# A nanobody on the helical face of a bAvd-like protein

The nanobody studied here covers a largely helical surface of a bAvd-like domain-containing protein from Halomonadaceae, where aromatic and aliphatic side chains lie among acidic and polar ones. All structures and outcomes come from computational prediction, and real binding may differ.

Target sequence: MKEAPKRVQPLAIVERYDQAVAYLYPIIQNIPRRHGRYRDKLLDALFAVPGLIYTAAKSNQVSRIYHADAALAELRWLLRFAAAPAQKLITTHQHETASIHLAEVGKMVGAWINAKR

Starting nanobody: QVQLQESGGGLVQPGGSLRLSCAASGSDSSPYIMGWYRQDPGKGRELVALIIGWGILNYAGSVKGRFTISRDNAKNTVYLEMSSLKPEDTAVYYCNAGDFSRGKRFLQFWGQGTQVTVSS

Backbone model:
Amino acid sequence: MKEAPKRVQPLAIVERYDQAVAYLYPIIQNIPRRHGRYRDKLLDALFAVPGLIYTAAKSNQVSRIYHADAALAELRWLLRFAAAPAQKLITTHQHETASIHLAEVGKMVGAWINAKR
Amino acid sequence: QVQLQESGGGLVQPGGSLRLSCAASGSDSSPYIMGWYRQDPGKGRELVALIIGWGILNYAGSVKGRFTISRDNAKNTVYLEMSSLKPEDTAVYYCNAGDFSRGKRFLQFWGQGTQVTVSS
Repeated sequence: MKEAPKRVQPLAIVERYDQAVAYLYPIIQNIPRRHGRYRDKLLDALFAVPGLIYTAAKSNQVSRIYHADAALAELRWLLRFAAAPAQKLITTHQHETASIHLAEVGKMVGAWINAKR
Repeated sequence: QVQLQESGGGLVQPGGSLRLSCAASGSDSSPYIMGWYRQDPGKGRELVALIIGWGILNYAGSVKGRFTISRDNAKNTVYLEMSSLKPEDTAVYYCNAGDFSRGKRFLQFWGQGTQVTVSS
């Protein structure tokens, strides 16, 4: 009975992503200074996603949507590595919660790609 | 380069109220993320409240219901309305702003801090 979206709205994807940022930003800020290069890479990856979504929306090219999807995958990999037992830069719970946020964003990006095929 | 200036700290009795302000200068637009952290001596900075993008809010559990963050984009200023203040809210409060730039690099900035003291 639920109506299927007639079109994907990139602003809605960014608004959903803002919730992931709200969760992740203070967590990443707490990564110790001795891991500062890794913290900075996480911050760069976190903030790269909205710009790529807006770029994809302005270009109207599906290849640009794939770039945003790839950036999301990189962020998810970096977070998984940060949570790994050898690093423990973030907790398992924090990684699980972040993964829920990012999976929801990933579903929206996937729907956007499908709409452009 | 963005510069952040906090104001509004001070000494207040338990149960009292304060309003912190943080003005951002040196930017053409409001930063994507702005917020407040606080720090006890000898400890790391802890999140108090964030405002992100179009108004997504995140509060520390210890301040939910007592503190309200808001933003005036015309003035590039973020506010923290603090009420029902407790002695455990005593800290230096730091403003933080973060934004992505045209170079796709994350940029973040910190203020110098403002002292809030809650004591009887």

Numbering runs sequentially along each chain and follows no antibody scheme. Every edit is in the nanobody, and each variant is compared with the template, the best design up to that point.

## CDR1 and CDR3 around the target's aromatic residues

Problem: Ile33 in CDR1 packs against target Tyr25 and Phe47. What does I33Y do?

Solution: It is predicted to be damaging, so the template stays. The variant has no reliable pose, perhaps because a tyrosine ring is too bulky to fit beside the target's two rings.

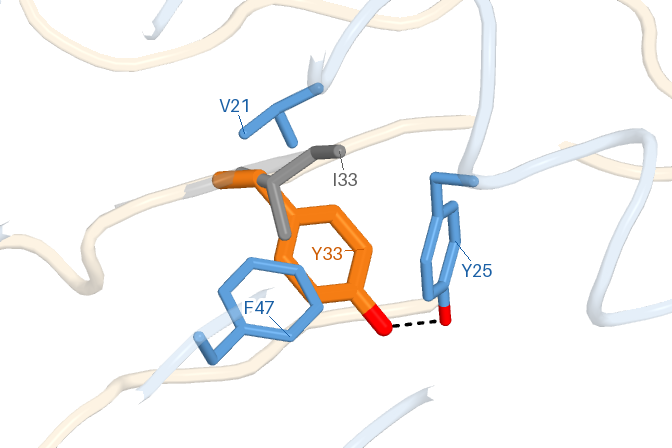
I33Y with target Val21, Tyr25 and Phe47; in close-ups the old side chain is gray, the new one orange and target residues blue. Here and below, any dashes link polar atoms that lie close in one sampled model; only those that persist from model to model count as bonds in the text.

Problem: Tyr32 in CDR1 hydrogen-bonds to target Asp18 and packs against it and Phe47. How does Y32F fare?

Solution: Computed binding goes down, and the edit is dropped. The nanobody cannot be placed with confidence. Phenylalanine lacks only the hydroxyl, which suggests that the bond to target Asp18 matters.

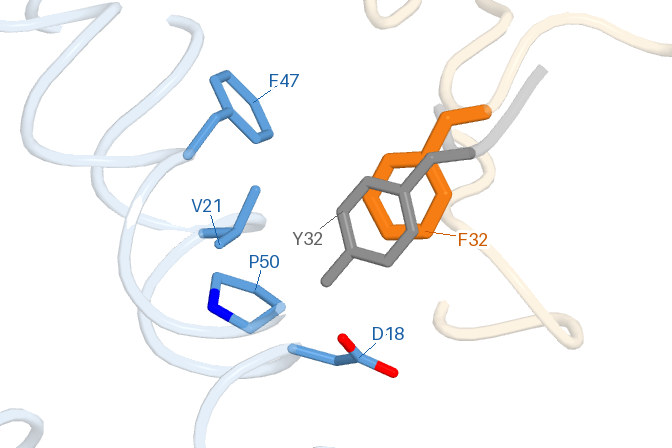
Y32F with target Asp18, Val21, Phe47 and Pro50.

Problem: What happens when I33V changes the side chain resting on target Tyr25 and Phe47?

Solution: The edit is predicted to be advantageous and enters the template. Valine keeps both contacts, while nanobody Ser101 gains a backbone-to-backbone hydrogen bond with target Phe47 and nanobody Phe106 packs on target Asp44. Losing one carbon may let the neighboring loop settle closer.

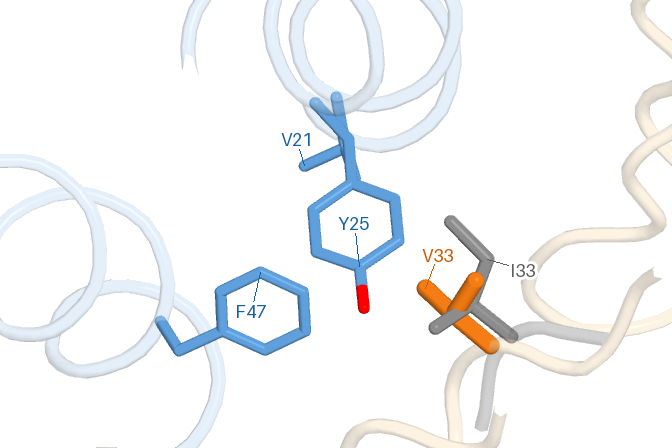
I33V with target Val21, Tyr25 and Phe47.

Problem: Gln108 in CDR3 hydrogen-bonds to target Tyr25 and Gln29. What is the effect of Q108H?

Solution: Computed binding falls sharply, and glutamine stays. Histidine bonds only to target Gln29. Nanobody Ser101 loses its backbone bond, and Phe100 shifts from target Tyr54 to Phe47. A rigid ring probably cannot bridge two partners as the flexible amide does.

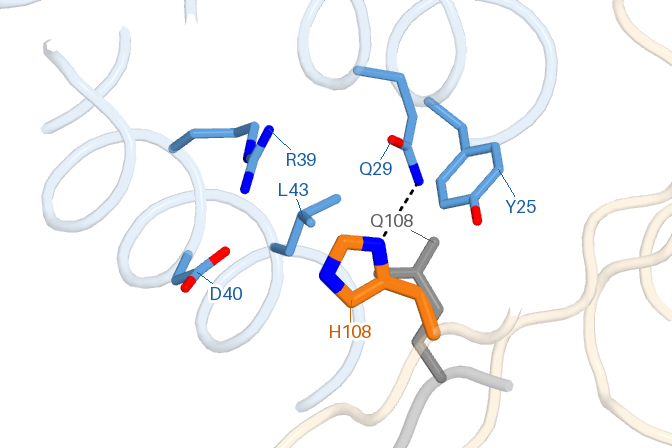
Q108H with target Tyr25, Gln29, Arg39, Asp40 and Leu43.

Problem: Nanobody Tyr32 now packs on target Asp18, Val21, Phe47 and Pro50, still bonding to Asp18. What follows from Y32W?

Solution: It is predicted to weaken binding greatly and is discarded. No convincing pose emerges. Tryptophan is larger and, like phenylalanine, has no hydroxyl, so the site appears to need both the shape and the polar tip of tyrosine.

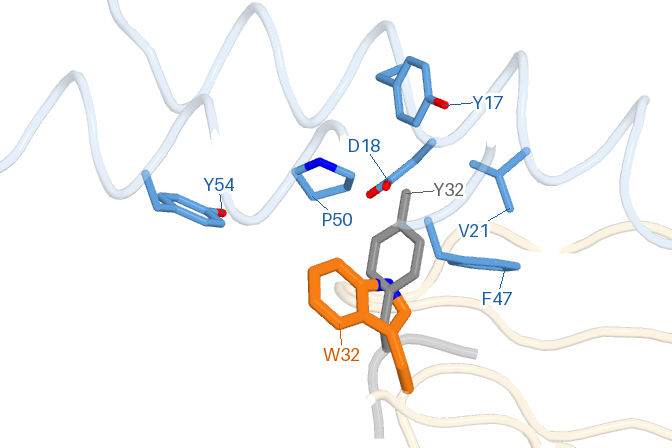
Y32W with target Tyr17, Asp18, Val21, Phe47, Pro50 and Tyr54.

Problem: Phe100 in CDR3 now lies against target Pro50 and Tyr54. How does F100M compare?

Solution: Computed binding goes up, making this variant the template. Methionine packs on target Phe47 and Ala48 instead. A nonaromatic, greasy chain may suit that patch, enough to outweigh the loss of the nanobody's Ser101 backbone bond and its Phe106 packing on target Asp44.

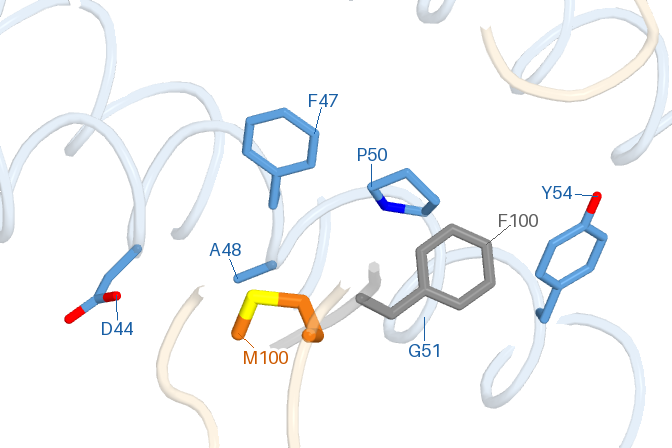
F100M with target Asp44, Phe47, Ala48, Pro50, Gly51 and Tyr54.

Problem: Asn96 in CDR3 hydrogen-bonds to target Tyr25. What does N96K bring?

Solution: The edit is predicted to be damaging and is not kept. Lysine preserves the bond, and nanobody Trp54 and Gln108 gain contacts, but nanobody Leu50 leaves target Pro26. The longer, charged chain may shift how the nanobody sits.

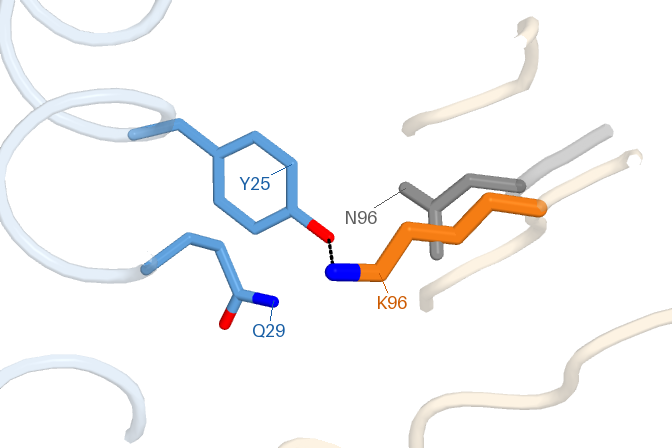
N96K with target Tyr25 and Gln29.

## CDR2 and CDR3 near target Ala22 and Tyr25

Problem: Asn58 in CDR2 hydrogen-bonds to the backbone of target Ala22. What happens with N58I?

Solution: Computed binding drops steeply, so asparagine remains. Isoleucine touches target Ala22 but cannot bond to it. Packing is also lost between nanobody Tyr32 and target Asp18, and between nanobody Leu50 and target Pro26. The hydrogen bond likely helps align the loop on the helix.

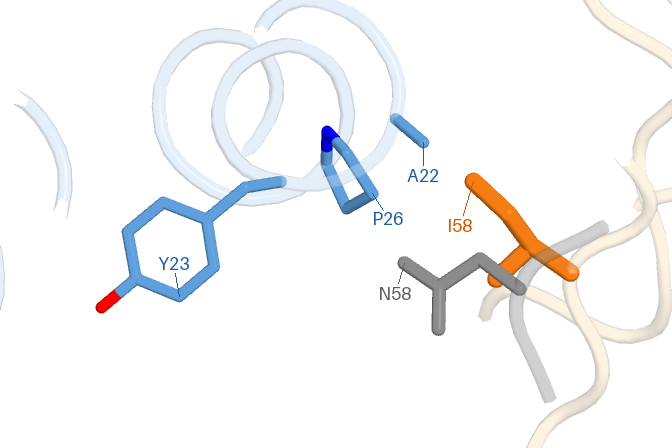
N58I with target Ala22, Tyr23 and Pro26.

Problem: Leu50 in CDR2 packs on target Tyr25 and Pro26. How does L50W perform?

Solution: It is predicted to weaken binding, leaving the template unchanged. Tryptophan retains only target Pro26. Nanobody Tyr37 gains a hydrogen bond to target Gln29, but nanobody Asn58 and Gln108 lose theirs to target Ala22 and Tyr25. The large ring seems to push its neighbors out of register.

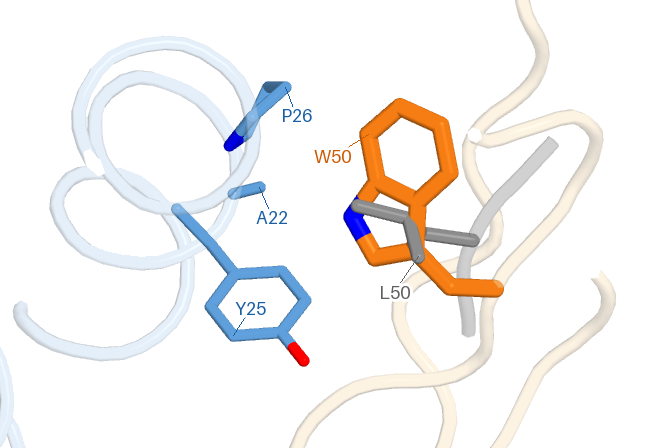
L50W with target Ala22, Tyr25 and Pro26.

Problem: Nanobody Asn96 still bonds to target Tyr25. What is the result of N96Y?

Solution: The edit is predicted to be severely damaging and is set aside. Tyrosine both bonds to and packs on target Tyr25, and nanobody Trp54 gains contacts, yet nanobody Tyr32, Val33 and Leu50 each lose some packing. As with lysine, extra bulk probably disturbs the surrounding fit.

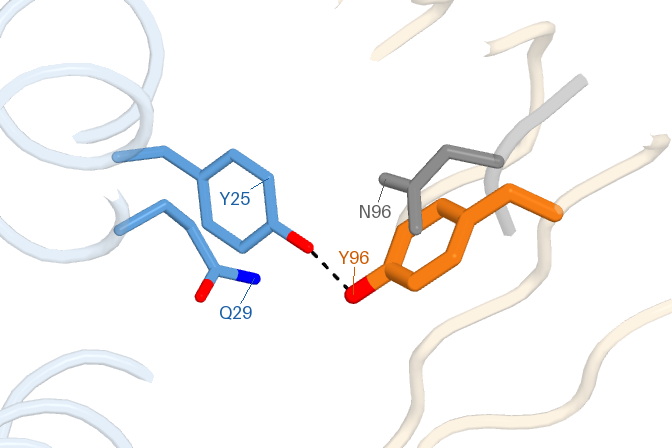
N96Y with target Tyr25 and Gln29.

Problem: And what does N96G do at this same contact with target Tyr25?

Solution: Computed binding goes far down, and Asn96 is retained. The pose becomes uncertain. Glycine offers no side-chain hydrogen bond and may loosen the base of the loop. Together, the variants here suggest a need for a compact polar side chain.

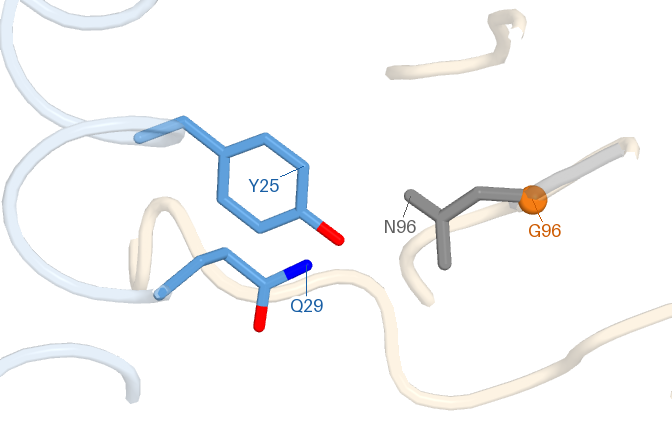
N96G, laid onto the template's pose, with target Tyr25 and Gln29.

## CDR2 and CDR3 along the target's acidic residues

Problem: Ile56 in CDR2 packs on target Asp18 and Gln19. What does I56T change?

Solution: It is predicted to strengthen binding and is carried forward. Threonine touches the same residues, so the contacts alone do not explain the gain. It may suit these polar neighbors by adding a hydroxyl while keeping a branched shape.

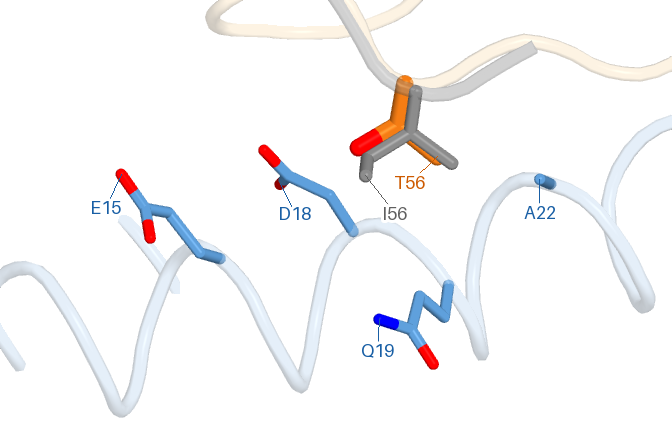
I56T with target Glu15, Asp18, Gln19 and Ala22.

Problem: Gly55 in CDR2 makes no steady contact with the target. What comes of G55R?

Solution: The edit is predicted to be tolerated, with no clear gain, so glycine stays. Arginine forms a salt bridge with target Glu15, while nanobody Trp54 loses its packing on target Leu11. The two effects may cancel.

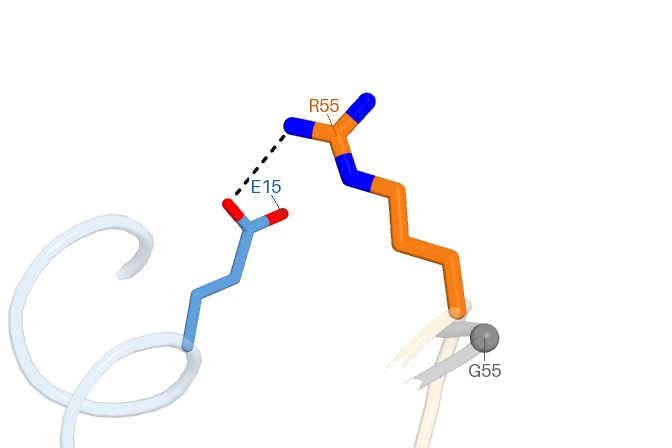
G55R with target Glu15.

Problem: Met100 in CDR3 packs on target Phe47 and Ala48. How does M100I fare?

Solution: Computed binding is about level, and the template keeps methionine. Isoleucine holds on to target Phe47 but not Ala48, suggesting that a medium-sized hydrophobic chain against that ring is sufficient.

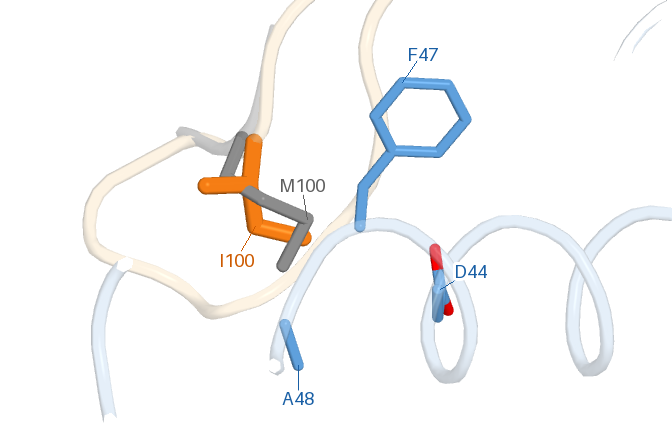
M100I with target Asp44, Phe47 and Ala48.

Problem: Lys104 in CDR3 only grazes target Asp44. What does K104R do?

Solution: Computed binding hardly moves, and the edit is not adopted. Arginine makes equally marginal contact, so exchanging one positive side chain for another probably leaves the interface much as it was.

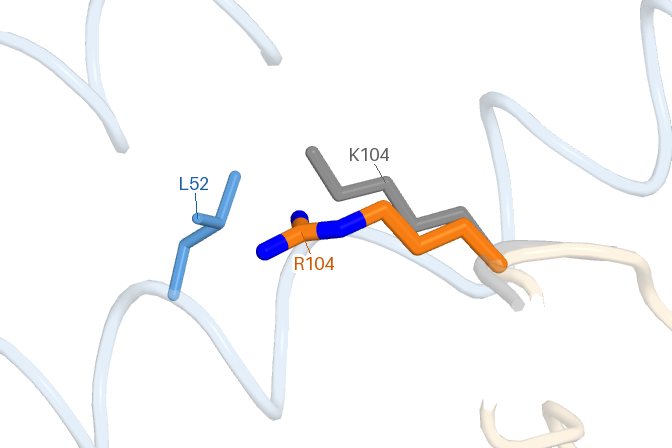
K104R with target Leu52.

Problem: Ile52 in CDR2 packs on target Asp18, Val21 and Ala22. What is the effect of I52E?

Solution: It is predicted to weaken binding drastically and is rejected. No dependable pose is found. Glutamate would likely bury a negative charge against nonpolar side chains, next to the like charge of target Asp18.

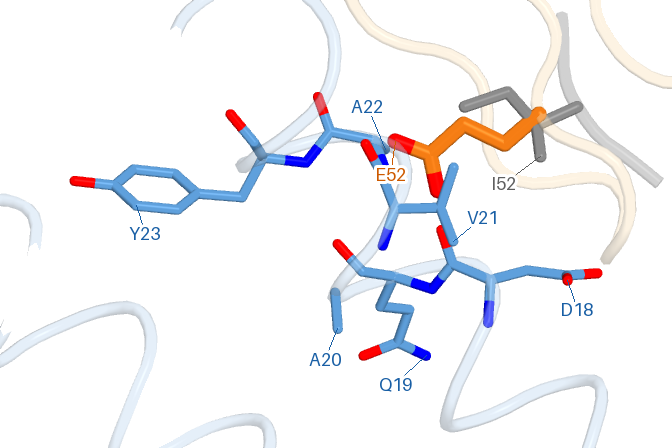
I52E, laid onto the template's pose, with target Asp18, Gln19, Ala20, Val21, Ala22 and Tyr23.

Problem: Nanobody Thr56 rests on target Asp18 and Gln19. How does T56N compare?

Solution: Computed binding goes down, so threonine stays. Asparagine touches the same pair, and the contacts leave the loss unexplained. Polarity alone appears insufficient, and threonine's compact branching may also count.

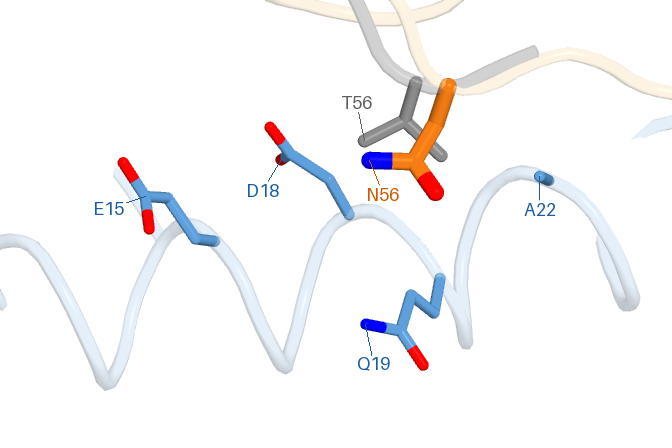
T56N with target Glu15, Asp18, Gln19 and Ala22.

Problem: Nanobody Ile52 still lies on target Asp18, Val21 and Ala22. What happens with I52V?

Solution: The edit is predicted to be advantageous and joins the template. Valine keeps these contacts. Framework Tyr37 now bonds to and packs on target Gln29, and nanobody Leu50 trades target Pro26 for Ala22. A smaller nonpolar chain may allow a closer fit along the helix.

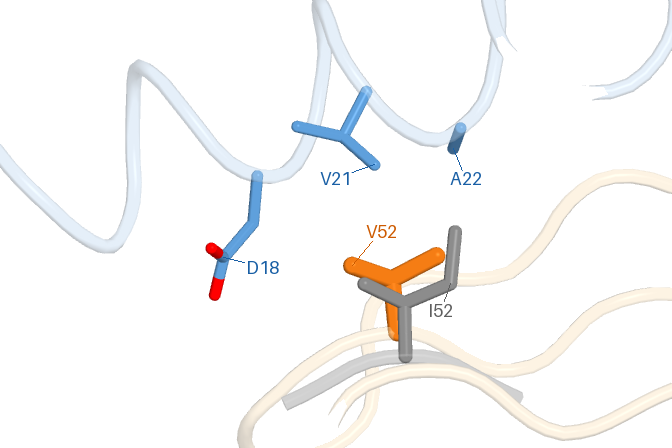
I52V with target Asp18, Val21 and Ala22.

Problem: Arg105 in CDR3 forms a salt bridge with target Asp44. What follows from R105F?

Solution: It is predicted to be tolerated without clear benefit, and arginine remains. Phenylalanine only brushes target Asp44. The salt bridge seems to add little, perhaps because water competes for its charges.

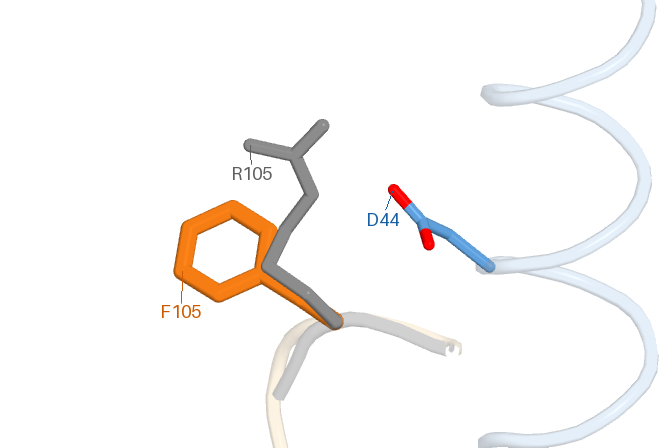
R105F with target Asp44.

## The whole interface

The best design carries I33V, I52V, I56T and F100M. It has a confidently modelled interface, and its predicted binding is far better than that of the starting nanobody.

Final nanobody: QVQLQESGGGLVQPGGSLRLSCAASGSDSSPYVMGWYRQDPGKGRELVALIVGWGTLNYAGSVKGRFTISRDNAKNTVYLEMSSLKPEDTAVYYCNAGDMSRGKRFLQFWGQGTQVTVSS

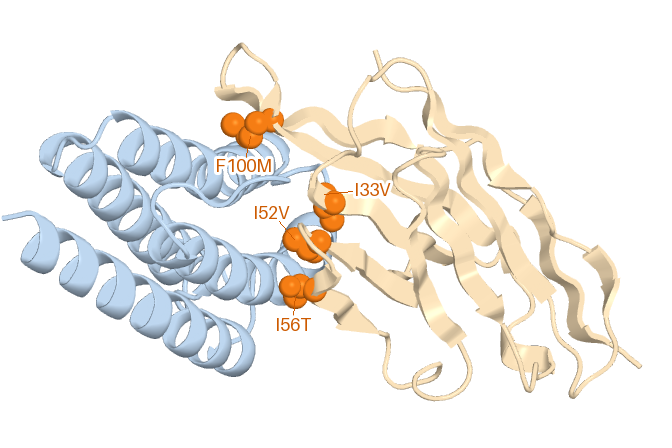
The final complex, with the target pale blue, the nanobody pale orange and side chains that differ from the start as orange spheres.

The predictions favor a binder that fits closely around target Asp18, Val21, Ala22, Tyr25 and Phe47. On the nanobody, they favor valine at positions 33 and 52, leucine at 50 and a medium-sized hydrophobic chain at 100, with Phe106 also packing on target Tyr25, Leu43 and Phe47. Threonine is preferred at nanobody position 56, beside the target's polar residues.

The favored hydrogen bonds run from nanobody Tyr32 to target Asp18, Asn58 to the target's Ala22 backbone, Asn96 to target Tyr25, and Gln108 to target Tyr25 and Gln29. Salt bridges from nanobody positions 55 and 105 make little net difference to computed binding. The predictions argue against replacing the hydrogen-bonding residues, placing bulky rings at nanobody positions 33, 50 or 96, or putting a negative charge at 52.